# Designing a Minibinder for the Ribosomal Protein uL29

The target is the large ribosomal subunit protein uL29 from the Parcubacteria group.

Target sequence: MLQFKELENRSVNDLQQVLKDSRQKLQELRFKVASKQLKNIREIRSVRLTIAHILTILQRRRAAAPDQGTSPADATTKHQSL

Starting minibinder: PMSKEEAIELVKEHGKDFGPDAVKKLIEIVEAAADGGKEEAEKILEKLAPSESEQFLELALVFVDMIQD

Modelled complex:
Amino acid sequence: MLQFKELENRSVNDLQQVLKDSRQKLQELRFKVASKQLKNIREIRSVRLTIAHILTILQRRRAAAPDQGTSPADATTKHQSL
Amino acid sequence: PMSKEEAIELVKEHGKDFGPDAVKKLIEIVEAAADGGKEEAEKILEKLAPSESEQFLELALVFVDMIQD
Repeated sequence: MLQFKELENRSVNDLQQVLKDSRQKLQELRFKVASKQLKNIREIRSVRLTIAHILTILQRRRAAAPDQGTSPADATTKHQSL
Repeated sequence: PMSKEEAIELVKEHGKDFGPDAVKKLIEIVEAAADGGKEEAEKILEKLAPSESEQFLELALVFVDMIQD
């Protein structure tokens, strides 16, 4: 499990890659839960916390970017078109 | 499984970057999951989904799943 401070120092690209890898790992672990091969319950919690940390850091970076000019006005995001 | 109090502490830590209303909404979702189960939390999420970002919804689901595990 990556510590929050170590994640905070990574680039946006690295964080997005770790997020993608963590989502894939979580799917794998959830499959093991469904098949009752559940020896890694603590690993599931650890992966979920990692995802939460990355989502928080990415959101913090979006808020800290004072002049992207695209994120708040970019209509190509899906957060309200559905 | 994570306790309700532990989940609320994490919500306060992680939710504050999503706006002041985000923490309140996440606490409501966590309390629903702890008291009424995942289905109650998902009902709240379905009502919020049209007005909230996908990142907020993913974070909320992470907390719901941690309580249910």

Every structure and outcome below is computed by a structure prediction model; none has been tested by experiment.

## 1. S53A

What happens if S53, in a loop of the binder, becomes alanine in the starting design, our first incumbent?

Prediction: S53A is expected to reduce affinity, so the incumbent stays. S53 has no steady contact with the target, and the candidate's placement is too uncertain to show what A53 does. The mutation removes a small polar hydroxyl, but the contacts don't explain why that should matter here.

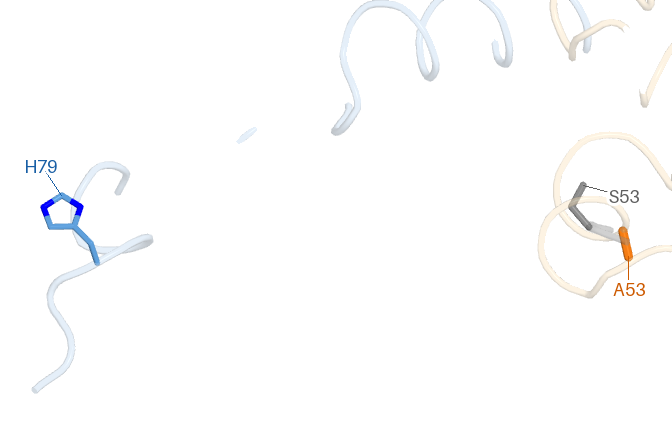
Close-up of S53A near target residue H79, with the old side chain in gray, the new one in orange and the target in blue. Dashes in these pictures mark polar contacts in a single prediction; some don't hold up in repeat predictions, and the text doesn't count them.

## 2. M2D and L59M

How does the incumbent respond to M2D in the N-terminal loop together with L59M in helix 4?

Prediction: affinity is predicted to be lower, and neither mutation is kept. In the incumbent, M2 only grazes the target's R45, while L59 sits against A52 and L55. No reliable pose emerges for D2 or M59. L59 already suits its nonpolar neighbors, so methionine may simply offer no gain, but the pair cannot show which mutation does the harm.

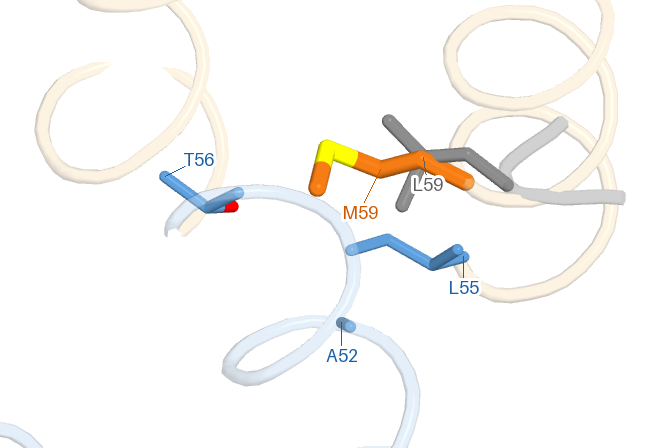
Close-up of L59M with target residues A52, L55 and T56.

## 3. E58W and D65S

Can helix 4 of the binder take a large aromatic at position 58 and a small serine at position 65?

Prediction: this candidate has lower predicted affinity than the incumbent, which remains in place. E58 forms a salt bridge with the target's R23 and also touches L55; D65 pairs with R30 and rests on R48. The new interface is not confidently resolved. Both mutations remove a negative charge facing arginines, a likely reason for the loss, though their separate shares are unknown.

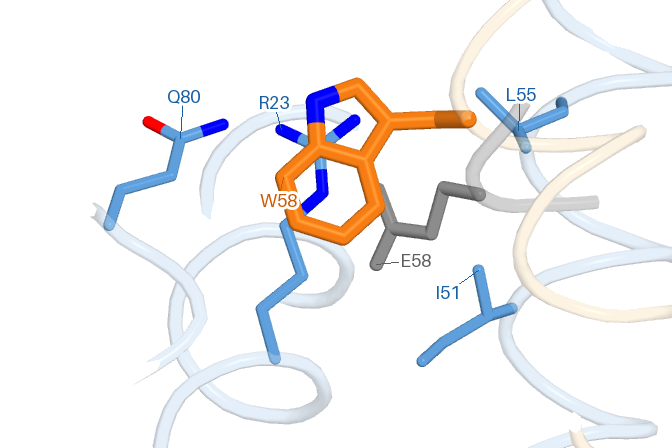
Close-up of E58W with target residues R23, I51, L55 and Q80.

## 4. F18P and E52Y

What do F18P in helix 1 and E52Y in a loop do to the incumbent?

Prediction: together they are expected to reduce affinity greatly, and the incumbent is unchanged. F18 lays its aromatic ring against the target's L55 and Q59, whereas E52 has no lasting contact. The model gives no trustworthy placement for either new residue. Proline lacks the ring that F18 uses, which may be part of the problem, but E52Y could contribute too.

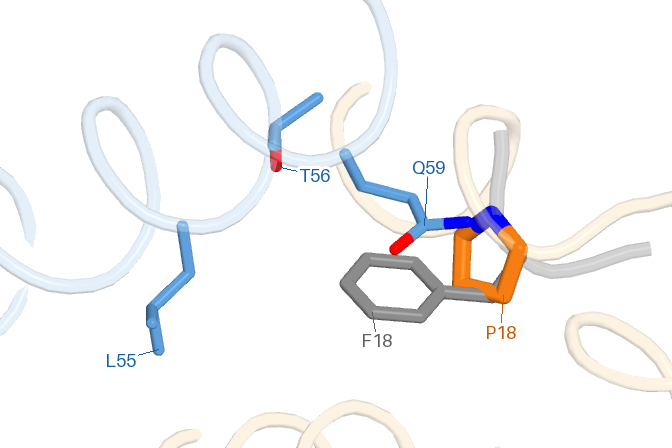
Close-up of F18P, laid onto the earlier design's pose, with target residues L55, T56 and Q59.

## 5. E58Y

Position 58 again, this time alone: can tyrosine replace glutamate in helix 4?

Prediction: predicted affinity is much lower, so E58 stays in the incumbent. That glutamate pairs with the target's R23 and packs against L55. The position of Y58 is unclear, so its contacts cannot be compared directly. Tyrosine has an aromatic ring but normally no negative charge, and the missing charge opposite R23 is a plausible cause.

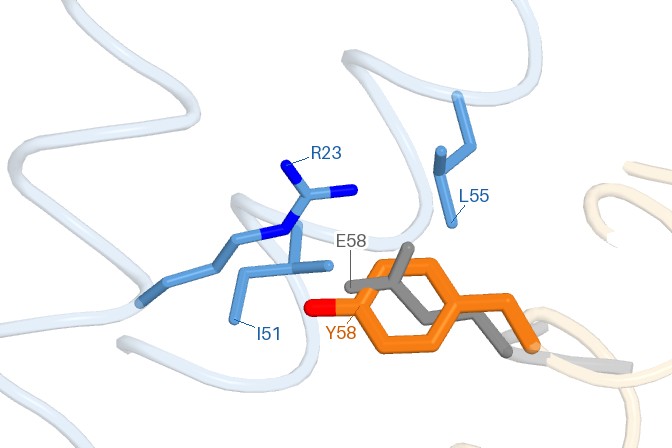
Close-up of E58Y, laid onto the earlier design's pose, with target residues R23, I51 and L55.

## 6. P50Y and D69Q

Does the incumbent benefit from P50Y in helix 3 and D69Q in the C-terminal loop?

Prediction: the two mutations are expected to reduce affinity, and the incumbent is retained. P50 makes no steady contact, while D69 forms a salt bridge with the target's R48. The candidate's interface cannot be read with confidence. Glutamine is polar but uncharged, so it cannot replace that salt bridge; this may explain some of the drop, with P50Y's effect left open.

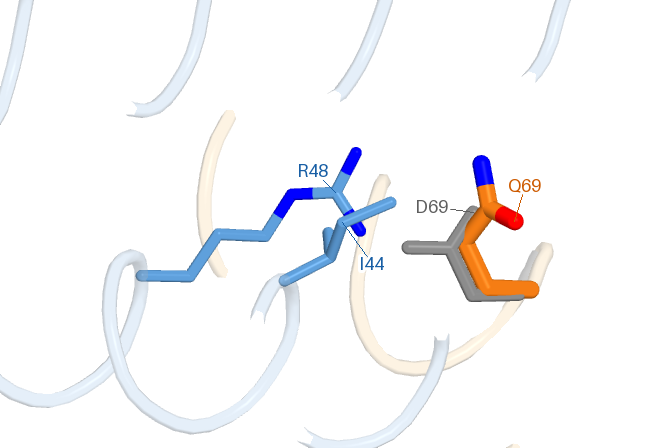
Close-up of D69Q, laid onto the earlier design's pose, with target residues I44 and R48.

## 7. H14Y and V62I

What if helix 1 gains a tyrosine at position 14 while V62 in helix 4 grows to isoleucine?

Prediction: affinity is predicted to be higher, and this candidate becomes the new incumbent. H14 hydrogen-bonds to and packs against the target's H53 and T56. Y14 instead packs on A52 and H53, while its backbone hydrogen-bonds to T56. V62 touches R48 and I51; I62 keeps both and adds A52. The larger nonpolar surface probably helps, although L59 loses its contact with L55 and the two mutations are not separated.

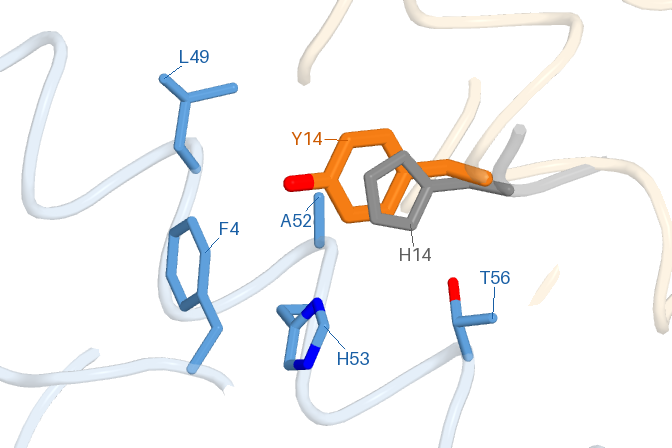
Close-up of H14Y with target residues F4, L49, A52, H53 and T56.

## 8. E6Q and F18I

With Y14 and I62 in place, can helix 1 accept E6Q and F18I?

Prediction: the pair is expected to reduce affinity strongly, so neither is carried forward. E6 makes a salt bridge with the target's R45, and F18 now packs on L55, T56 and Q59. Where Q6 and I18 settle is not clear. One mutation removes a charge and the other an aromatic ring, so either loss could matter.

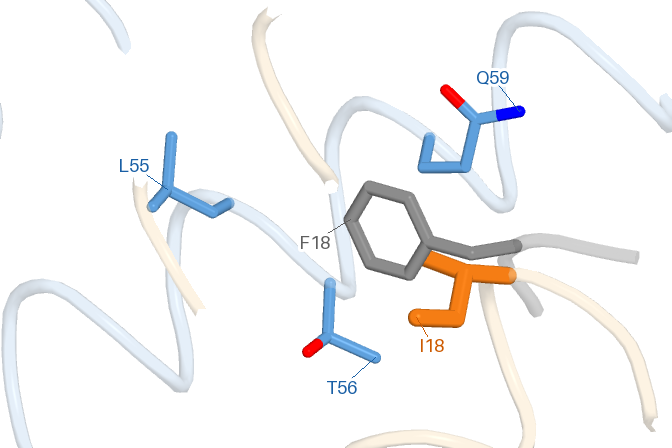
Close-up of F18I, laid onto the earlier design's pose, with target residues L55, T56 and Q59.

## 9. D17P and F18W

How does the incumbent fare with two neighboring changes in helix 1, D17P and F18W?

Prediction: this candidate is expected to enhance affinity and becomes the incumbent. D17 has a salt bridge with the target's R60 and packs on R60 and T56. P17 gives up the salt bridge but keeps the packing and adds Q59. W18 holds the same three neighbors as F18: L55, T56 and Q59. Tryptophan's larger aromatic surface may strengthen that packing, but the gain belongs to the pair.

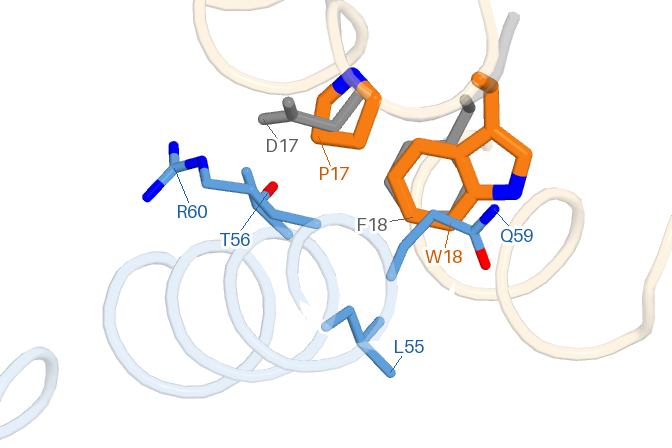
Close-up of D17P and F18W with target residues L55, T56, Q59 and R60.

## 10. P1S

Can a change at the very first residue, P1S, alter the prediction for the incumbent?

Prediction: yes, predicted affinity is higher, and S1 joins the incumbent. Yet neither P1 nor S1 has a steady contact with the target. Serine is more polar than proline, but the interface offers no explanation for the improvement.

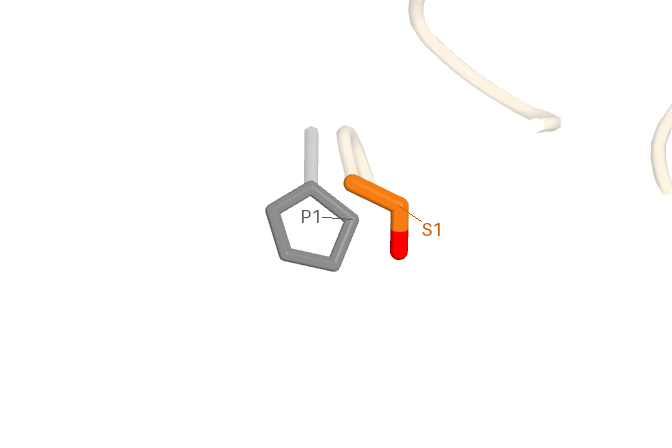
Close-up of P1S, with no target residue near enough to be drawn.

## 11. P17A and W18F

What follows when both residues from the earlier helix 1 pair change again, to A17 and F18?

Prediction: predicted affinity falls far below the incumbent's, so P17 and W18 stay. P17 touches the target's T56, Q59 and R60; A17 loses R60. W18 packs on L55, T56 and Q59, but F18 keeps only Q59. M2 gains a contact with R45, which evidently does not compensate. Both new side chains are smaller, and the reduced packing is a likely cause.

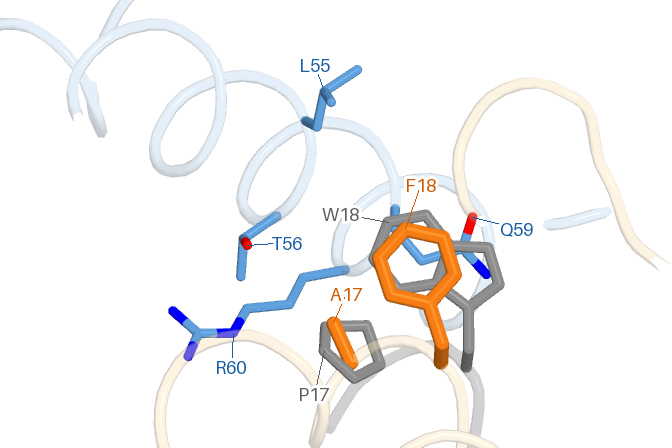
Close-up of P17A and W18F with target residues L55, T56, Q59 and R60.

## 12. Y14S

How much depends on the tyrosine side chain at position 14 in helix 1, if serine takes its place?

Prediction: Y14S is expected to reduce affinity, and the incumbent keeps its tyrosine. The backbone hydrogen bond to the target's T56 survives, but packing against A52 and H53 disappears. Since this is the only mutation, the loss of the large aromatic side chain is the likeliest reason.

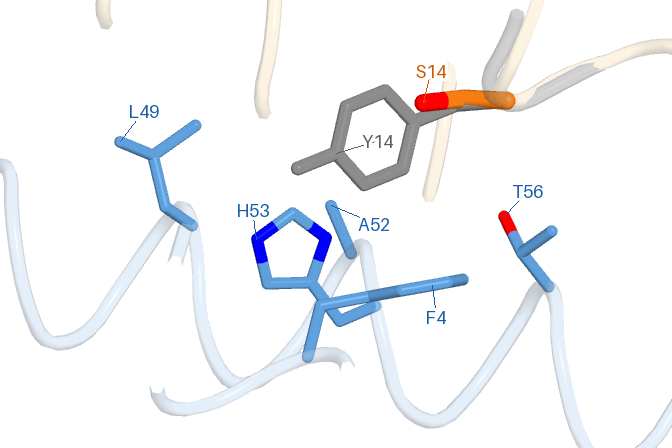
Close-up of Y14S with target residues F4, L49, A52, H53 and T56.

## 13. Y14H and W18F

Can histidine return to position 14 alongside phenylalanine at position 18?

Prediction: affinity is predicted to be much lower, leaving the incumbent in place. H14 keeps the backbone hydrogen bond to the target's T56, adds hydrogen bonds to H53 and T56, and packs on both, but loses A52. F18 retains Q59 while losing L55 and T56. Elsewhere, M2 reaches R45 and D65 forms a salt bridge with R48. These extra polar contacts seem not to repay the lost aromatic packing, though the two mutations remain entangled.

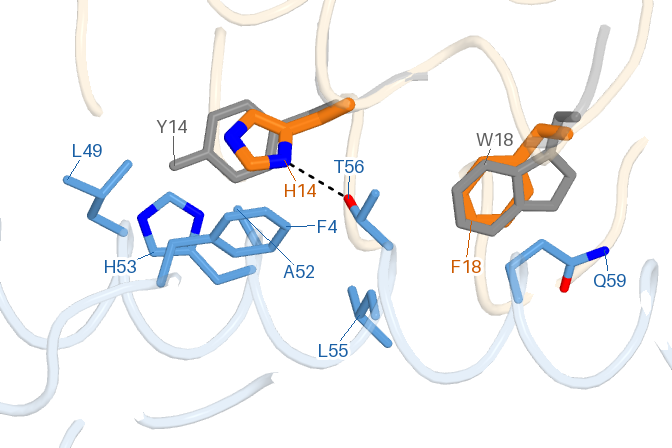
Close-up of Y14H and W18F with target residues F4, L49, A52, H53, L55, T56 and Q59.

## 14. P17N and D65Q

What do two polar, uncharged residues do, with N17 in helix 1 and Q65 in helix 4?

Prediction: the combination is expected to reduce affinity, and the incumbent stands. N17 hydrogen-bonds to the target's R60 and packs on T56, but P17's contact with Q59 is gone. D65 lies only loosely near R30 and R48; Q65 hydrogen-bonds to and packs on R48. Nearby, Y14 trades its backbone hydrogen bond for packing on T56, and W18 hydrogen-bonds to T56. The added polar contacts may not offset the losses.

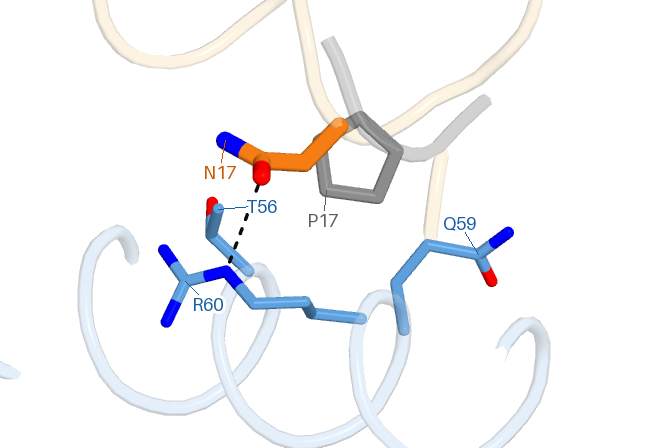
Close-up of P17N with target residues T56, Q59 and R60.

## 15. P17M and M66D

Would the incumbent gain from a longer nonpolar side chain at position 17 and a negative charge at position 66 in helix 4?

Prediction: no, predicted affinity is much lower, and both mutations are dropped. M17 packs on the target's T56 and R60 but not Q59. M66 rests on R48 and L49, whereas D66 forms a salt bridge with R48 and loses L49. Y14 again loses its backbone hydrogen bond to T56. Charged aspartate is a poor substitute for methionine beside nonpolar L49, a possible factor that this pair cannot isolate.

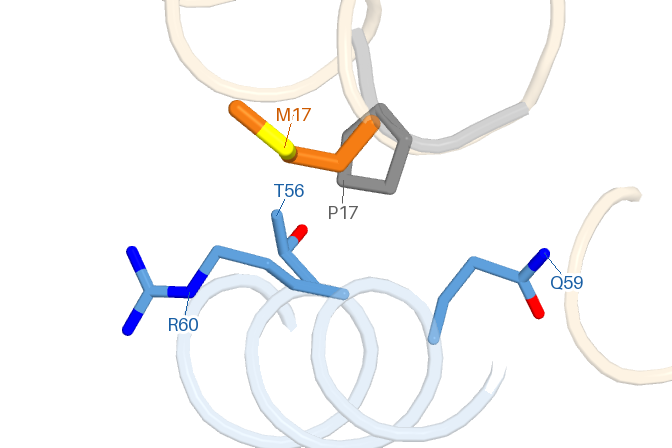
Close-up of P17M with target residues T56, Q59 and R60.

## 16. L59P

What does proline do at position 59, within helix 4?

Prediction: L59P is expected to reduce affinity sharply, and the incumbent remains. L59 packs on the target's A52, but P59 has no dependable modelled position. Proline cannot supply the backbone hydrogen bond usual within a helix, so it may disturb helix 4 as well as remove leucine's nonpolar side chain.

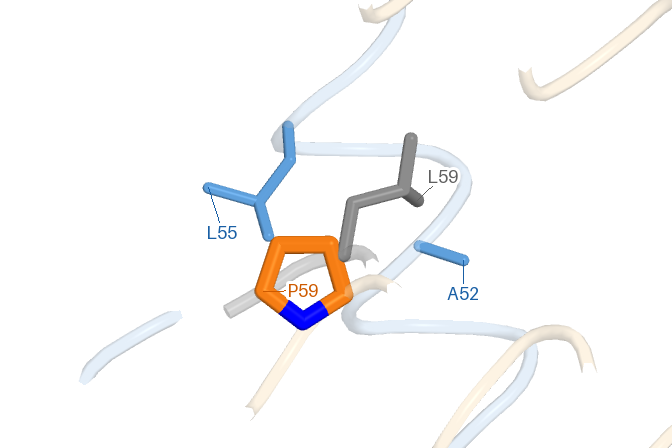
Close-up of L59P with target residues A52 and L55.

## The overall best

The best design is the incumbent set by P1S, which also carries H14Y, D17P, F18W and V62I. Its predicted affinity is much higher than the starting design's.

Final sequence: SMSKEEAIELVKEYGKPWGPDAVKKLIEIVEAAADGGKEEAEKILEKLAPSESEQFLELALIFVDMIQD

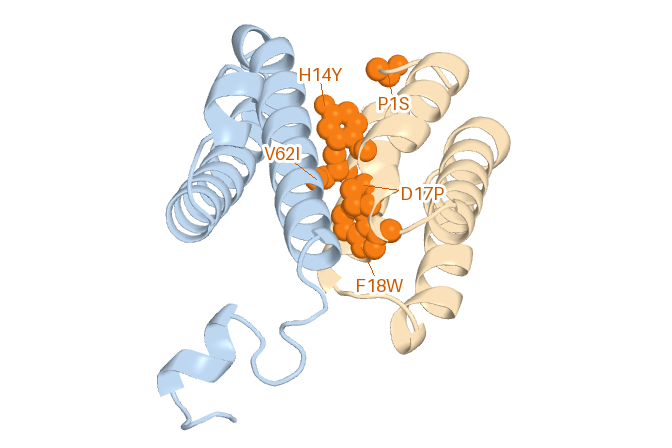
The whole final complex, with the target in pale blue, the binder in pale orange and the side chains that differ from the start as orange spheres.

## What this target wants from a binder

The predictions favor two binder helices that combine nonpolar packing with well-placed negative charge. In helix 1, position 14 wants a large aromatic: Y14 packs on the target's A52 and H53, and serine alone lowers the prediction. Position 18 appears to want tryptophan against L55, T56 and Q59, although every test there came with another mutation. Proline is the best residue seen at position 17, again only in combinations.

In helix 4, position 59 favors leucine, and proline should be avoided. Isoleucine at 62 and methionine at 66 suit the nonpolar packing, but neither has been tested alone.

The target's arginines favor acidic partners. Keeping E58 opposite R23 has the clearest support, because E58Y alone is strongly unfavorable. E6 near R45 and D69 near R48 look worth keeping, with less certainty because their replacements were paired. More contacts do not guarantee a better prediction, and S53A and P1S show that residues away from the interface can shift it for reasons the contacts do not reveal.